Nanobody design against Protein C10 from Cephus cinctus

The site on Protein C10 posed a problem of mixed chemistry. Its largely helical surface placed methionines, phenylalanines and leucines near arginines and threonines, so a binder had to cover oily side chains while leaving polar ones hydrated or paired. All structures and binding outcomes here were computed, and none was checked by experiment.

Target sequence: MSLVSPKTVALCISLLISVKYIESSIMATLVNLTSETAKAALTDILAALNSTENVQKLTEAKENSGNEMLKMMQFVFPIVTQIQMDVIKNYGFPEGREGTVQFAQLIRSLERENPEIAQLHSQVRAYFLPPVSITSSAEASL

Starting nanobody: QVQLVETGGGLVQPGGSLRLSCTASGFADAFLFRTWYRQAPGKQRELVAVINIENGATNYTDSVRGRFTISRDNTKNMVYLQMNSLKPEDTAVYYCNVENLGSWGQGTQVTVSS

Predicted starting complex, target first:
Amino acid sequence: MSLVSPKTVALCISLLISVKYIESSIMATLVNLTSETAKAALTDILAALNSTENVQKLTEAKENSGNEMLKMMQFVFPIVTQIQMDVIKNYGFPEGREGTVQFAQLIRSLERENPEIAQLHSQVRAYFLPPVSITSSAEASL
Amino acid sequence: QVQLVETGGGLVQPGGSLRLSCTASGFADAFLFRTWYRQAPGKQRELVAVINIENGATNYTDSVRGRFTISRDNTKNMVYLQMNSLKPEDTAVYYCNVENLGSWGQGTQVTVSS
Repeated sequence: MSLVSPKTVALCISLLISVKYIESSIMATLVNLTSETAKAALTDILAALNSTENVQKLTEAKENSGNEMLKMMQFVFPIVTQIQMDVIKNYGFPEGREGTVQFAQLIRSLERENPEIAQLHSQVRAYFLPPVSITSSAEASL
Repeated sequence: QVQLVETGGGLVQPGGSLRLSCTASGFADAFLFRTWYRQAPGKQRELVAVINIENGATNYTDSVRGRFTISRDNTKNMVYLQMNSLKPEDTAVYYCNVENLGSWGQGTQVTVSS
């Protein structure tokens, strides 16, 4: 059986007082770091999507899909999603779908107040959309 | 986290109709597409229908085209699947998702049997 000593209690109280005085500074720093992290992650995702290897994979997948939405979800989305997952794990997000959802939620929360993040996100999102088609009315609707 | 709840399944005779509903919660609006999948016993989960919630555009797998209609109500954060002219081959657990990225819900069982 261990009891908390008076000395330990005093140290905990002192630490709580110190955290109170720097809490607003810590929050401002954390917001800046998350914004810079989000921009870095989005930039790295775009760089990975534009790598020679991934451009080849995506081109083949888009050809297999015929740029139809359902087939893009079958052939293109998994590749883009995997590239995103590989990149964002380097930024502390969980591997897998959970990390992808958390990343999307973070970007959504930041982009309302940060036009650069919104622009980078828009460029990534374009990989999930069919290109403009000369022939498909359904694709034109999407 | 994005959570999904499917309702509206049941037992129906061939040729019958059912309407499935999907409620999404969390930051689902960060994602453009809503989907319905189904999984028959012993088979892989397959994509059935998709809707772009921004512009309403839809697409379907060939086996349900003309019989199923995906729709949305963005004010209620709801997505629906109207299933008409049901066939025994449509028997499955139906799941909605935000693309395929949200946690899967329990699904809703659709059984088409005479």

Numbering runs sequentially along each chain, not by an antibody scheme. Every change was made in the binder, and each round was compared with the parent sequence, the best design up to then.

Round 1. T35Y and A57F were evaluated together, and this binder was predicted to bind far more weakly than the parent sequence. Thr35 in CDR1 had rested on target Met73, and Ala57 in CDR2 on the target's terminal Leu142. The variant could not be placed reliably, though two large rings replacing small side chains may have crowded the interface.

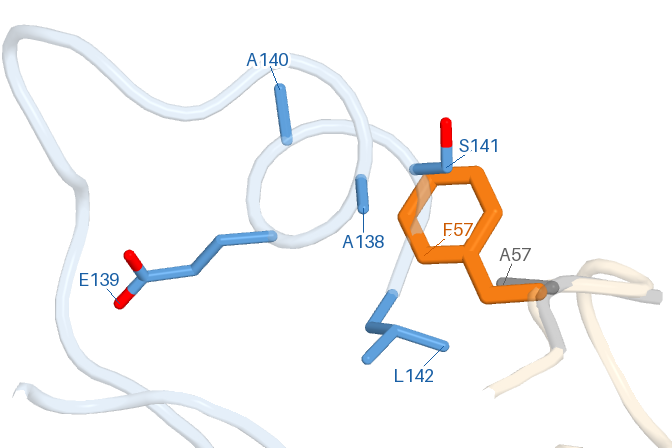
A57F is laid onto the earlier design's pose near target Ala138 to Leu142, with the old side chain gray, the new one orange and target residues blue. These views use one predicted model apiece and draw its polar contacts as dashes; the description keeps to bonds found in a majority of the models.

Round 2. The binder bearing A30V and E99M was expected to stick less well than the parent sequence. Ala30 in CDR1 had lain against target Ala104 and Arg108, while Glu99 in CDR3 only grazed target Met73. Both changes added hydrophobic character, but no dependable pose emerged to explain the loss.

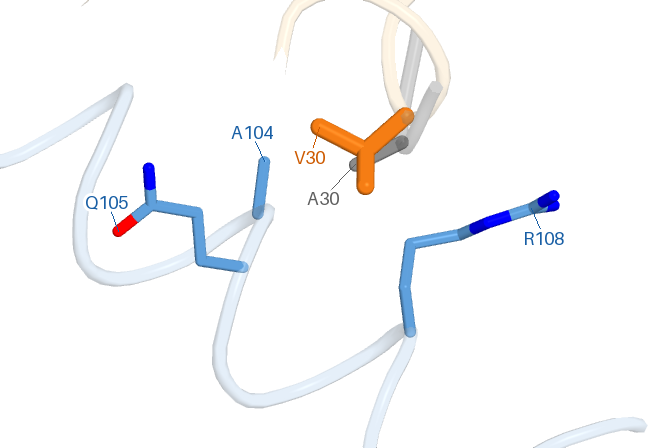
A30V is shown with target Ala104, Gln105 and Arg108.

Round 3. After F33K and N59R, the model showed a large loss in affinity. Phe33 in CDR1 had nestled among target Met69, Phe77 and Leu129, and Asn59 in CDR2 had leaned on target Leu70. The new arrangement was uncertain, but either positive charge would probably have been costly to bury against such oily partners.

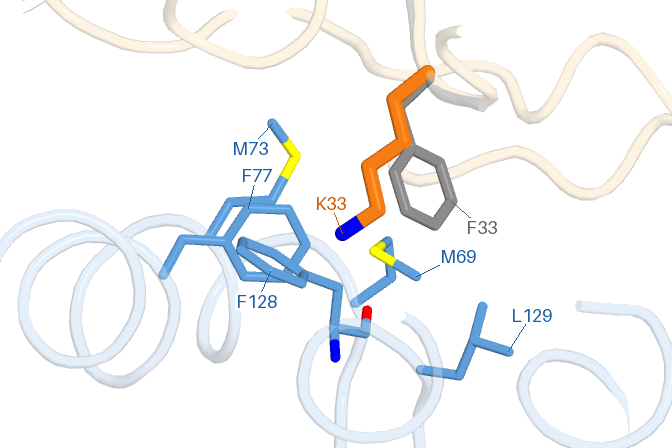
F33K is laid onto the earlier design's pose beside target Met69, Met73, Phe77, Phe128 and Leu129.

Round 4. Under A57F and T58R, the predicted interface became weaker. Ala57 had contacted target Leu142, which the neighbouring Thr58 only brushed, and the variant found no settled position. Phenylalanine at 57 had now appeared in two losses, though never alone.

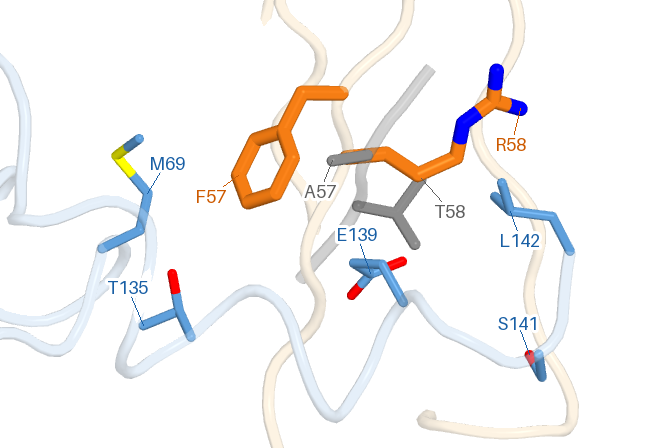
A57F and T58R are shown with target Met69, Thr135, Glu139, Ser141 and Leu142.

Round 5. With F27L and E99I, the binder was computed to bind much more weakly than the parent sequence. Phe27 in CDR1 had lain against target Gln105, and leucine offered less flat surface. Isoleucine replaced the charge near target Met73 with a branched hydrocarbon. Without a trustworthy pose, neither could be singled out.

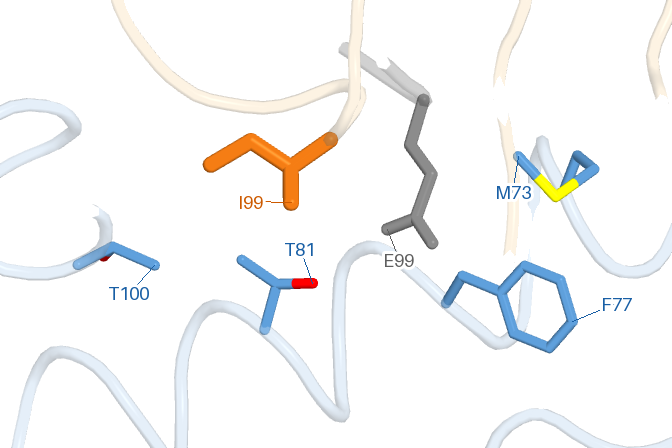
E99I is shown with target Met73, Phe77, Thr81 and Thr100.

Round 6. The binder bearing A30Y and N55F was predicted to stick far worse. Tyrosine may have been too large for the place Ala30 held against target Ala104 and Arg108. Phenylalanine may also have been left exposed in CDR2, where Asn55 had scarcely reached target Leu142. The complex was too uncertain to confirm either idea.

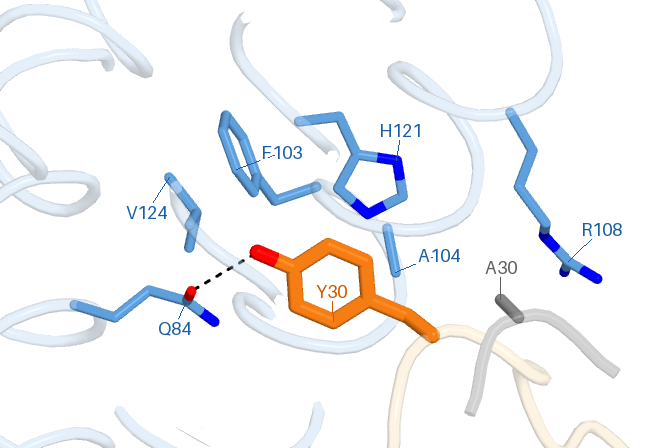
A30Y is shown with target Phe103, Ala104, Arg108, His121 and Val124.

Round 7. After E99R and G102L, computed affinity fell sharply. These CDR3 positions had only skimmed the target, Glu99 at Met73 and Gly102 at Arg97. One change reversed a charge and the other added bulk while restricting the backbone, but no clear binding mode showed which mattered.

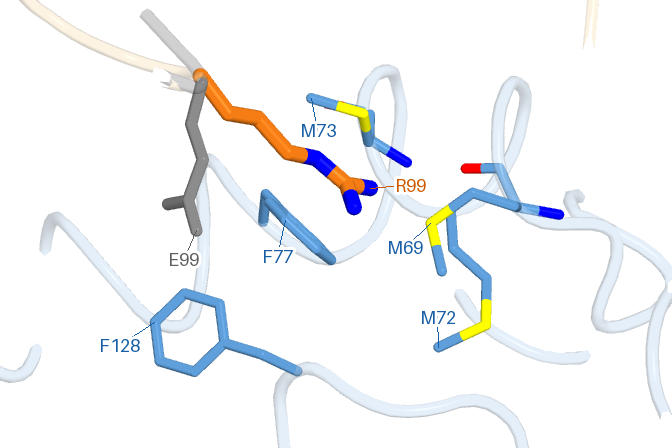
E99R is laid onto the earlier design's pose near target Met69, Met72, Met73, Phe77 and Phe128.

Round 8. Under A57G and E99G, the modelled interface became far weaker. The changes removed the methyl group that met target Leu142 and the side chain that grazed target Met73. The variant had no reliable placement, and those modest contacts did not explain so large a loss.

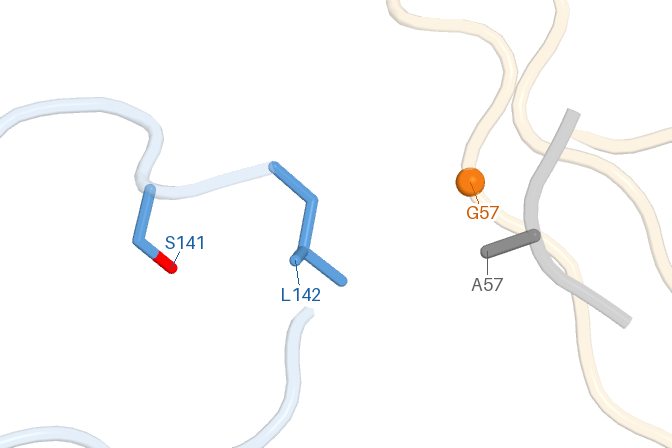
A57G is shown with target Ser141 and Leu142.

Round 9. F31W and N55K were evaluated next, and predicted binding was much weaker than for the parent sequence. Phe31 in CDR1 had fitted against target Val101 and Ala104, where the wider tryptophan may have lacked room. Lysine added a charge at the fringe near target Leu142. The pose was unresolved, so the cause stayed open.

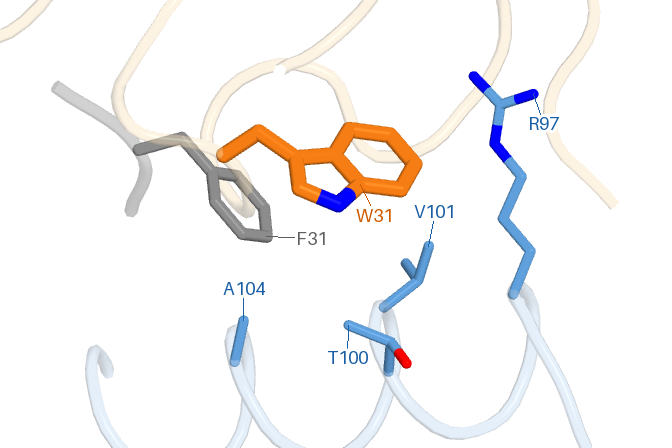
F31W is shown with target Arg97, Thr100, Val101 and Ala104.

Round 10. The binder bearing I53T and E99G was expected to stick far less well. Ile53 in CDR2 had made no lasting contact with the target, and Glu99 only a faint one with target Met73. The old contacts therefore offered little explanation, and the new ones could not be established.

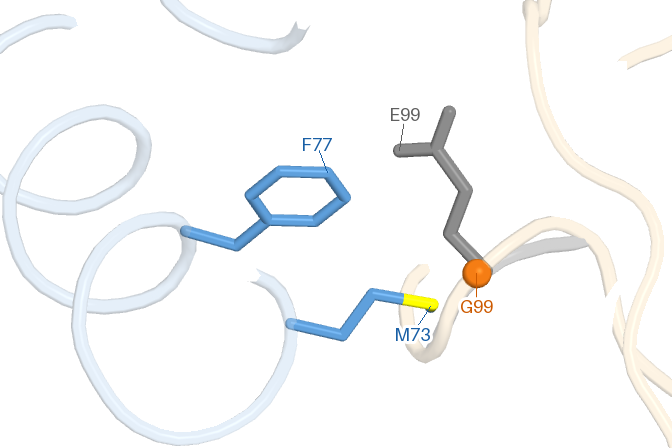
E99G is shown with target Met73 and Phe77.

Round 11. After A30V and E99Q, predicted affinity was roughly level with the parent sequence, which was retained. Val30 kept target Ala104 and exchanged Arg108 for His121, while Gln99 lightly touched target Phe77 and Phe128. Target Leu129 passed from binder Phe33 to Leu32. Since round 2 differed only at position 99, glutamine appeared to suit it better than methionine alongside Val30.

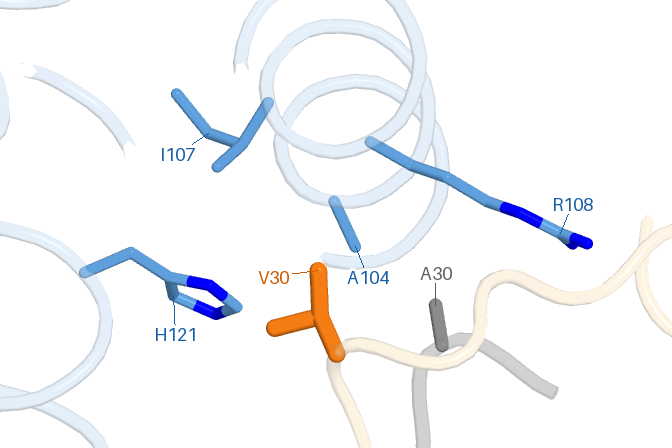
A30V is shown with target Ala104, Ile107, Arg108 and His121.

Round 12. Under D29E and N100E, the predicted interface became stronger, and this design became the parent sequence. Glu29 in CDR1 only brushed target Arg108, as Asp29 had. In CDR3, Asn100 had made a backbone hydrogen bond to target Arg97, whereas Glu100 made one to target Thr81 and lay against Phe128, perhaps helped by its extra methylene. Binder Phe31, Phe33 and Leu101 gained target Thr100, Met73 and Val101, respectively, while binder Leu47 lost target Met73 and binder Val50 lost target Met69. The larger rearrangement was at position 100, but neither change was tested alone.

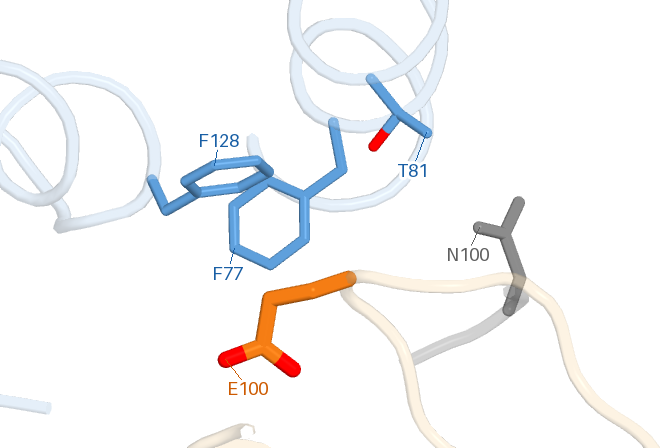
N100E is shown with target Phe77, Thr81 and Phe128, with the old binder laid onto the new pose.

Round 13. With A57S and E99G, the binder was computed to bind about as strongly as the parent sequence, and neither change was kept. Position 57 left target Leu142 for a glancing contact with Met69. Glu99 had by now settled against target Met73 and Phe77, which glycine hardly reached. Binder Val50 regained target Met69 as binder Phe33 lost target Met73, so gains and losses may have balanced.

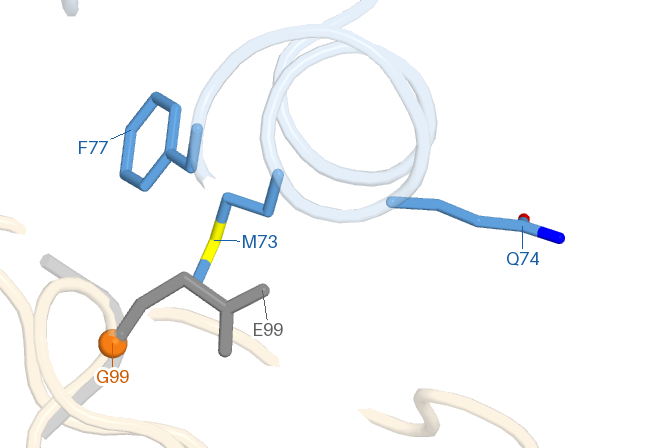
E99G is shown with target Met73, Gln74 and Phe77.

Round 14. The binder bearing I53T and A57S was predicted to stick far worse than the parent sequence. Ser57 again traded target Leu142 for a light touch on Met69, and position 53 still had no stable target partner. The pose shifted, separating binder Val2 from target Val101 and breaking the backbone hydrogen bond between binder Glu100 and target Thr81. Because A57S had been tolerated in round 13, suspicion fell on I53T, which may have altered the shape of CDR2.

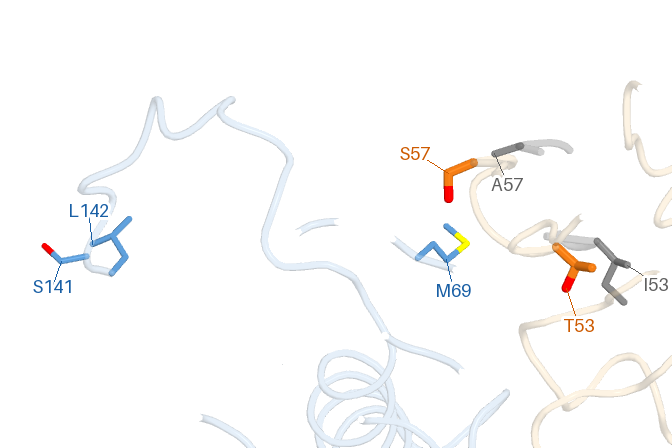
A57S and I53T are shown with target Met69, Ser141 and Leu142.

Round 15. After E99G and G102P, the model showed a gain in affinity, and both changes were kept. Gly99 again loosened contact with target Met73 and Phe77. Pro102 gave up the backbone hydrogen bond that Gly102 had by then formed with target Arg97, but binder Ser103 gained a hydrogen bond to that arginine. Binder Leu47 recovered target Met73, while binder Phe33 lost it and binder Leu101 lost target Val101. Proline may have stiffened CDR3 in a useful shape, although it was never tested without Gly99.

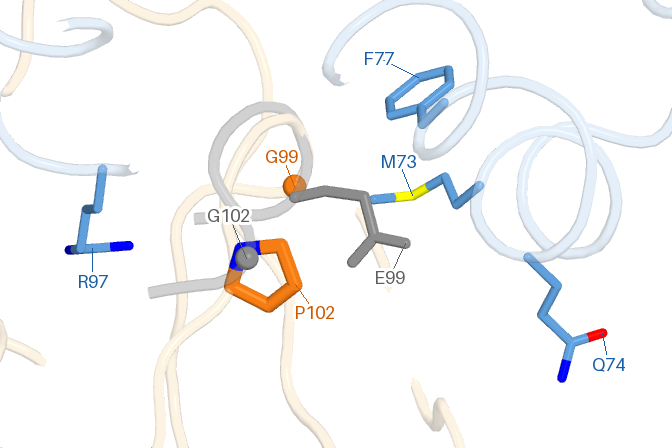
E99G and G102P are shown with target Met73, Gln74, Phe77 and Arg97.

The best design carried D29E, E99G, N100E and G102P. It was predicted to bind far better than the starting nanobody, with moderate confidence in its modelled interface.

Final nanobody: QVQLVETGGGLVQPGGSLRLSCTASGFAEAFLFRTWYRQAPGKQRELVAVINIENGATNYTDSVRGRFTISRDNTKNMVYLQMNSLKPEDTAVYYCNVGELPSWGQGTQVTVSS

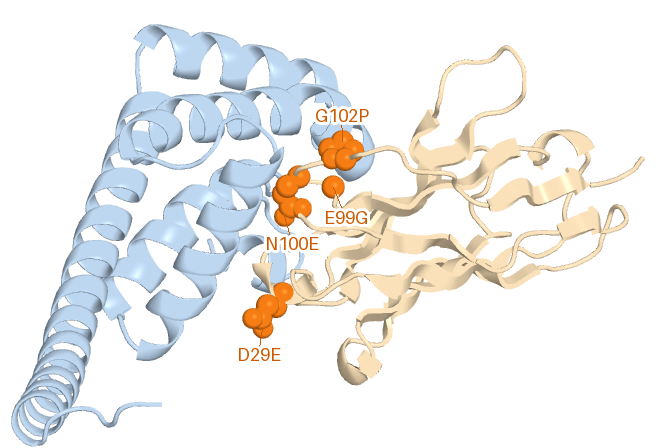
The final complex is shown with the target pale blue, the binder pale orange and the side chains that differ from the start as orange spheres.

The predictions favored hydrophobic cover for the target's oily patch. Binder Phe33 met target Met69, Phe77 and Phe128, while binder Leu47 and Val50, helped by Thr35 and Asn59, covered the area around target Leu70 and Met73. Along the target helix bearing Val101 and Ala104, the models favored binder Val2, Phe27 and Phe31, with a small residue at 30.

They also favored partners for the target's polar groups. Binder Glu100 made a backbone hydrogen bond to target Thr81 and lay against Phe128. Target Arg97 had hydrogen bonds with binder Leu101, through the backbone, and Ser103. Target Arg108 had a backbone hydrogen bond with binder Glu29, and target Arg125 paired with binder Glu54 in a salt bridge. Glycine at 99 was part of a predicted gain only alongside proline at 102, on the parent sequence carrying Glu29 and Glu100.

The predictions disfavored variants with larger aromatics at binder positions 30, 31, 35, 55 or 57, added positive charges, methionine or isoleucine at 99, or threonine in place of Ile53. Every change came paired with another, so these cautions applied more firmly to the combinations than to any single residue.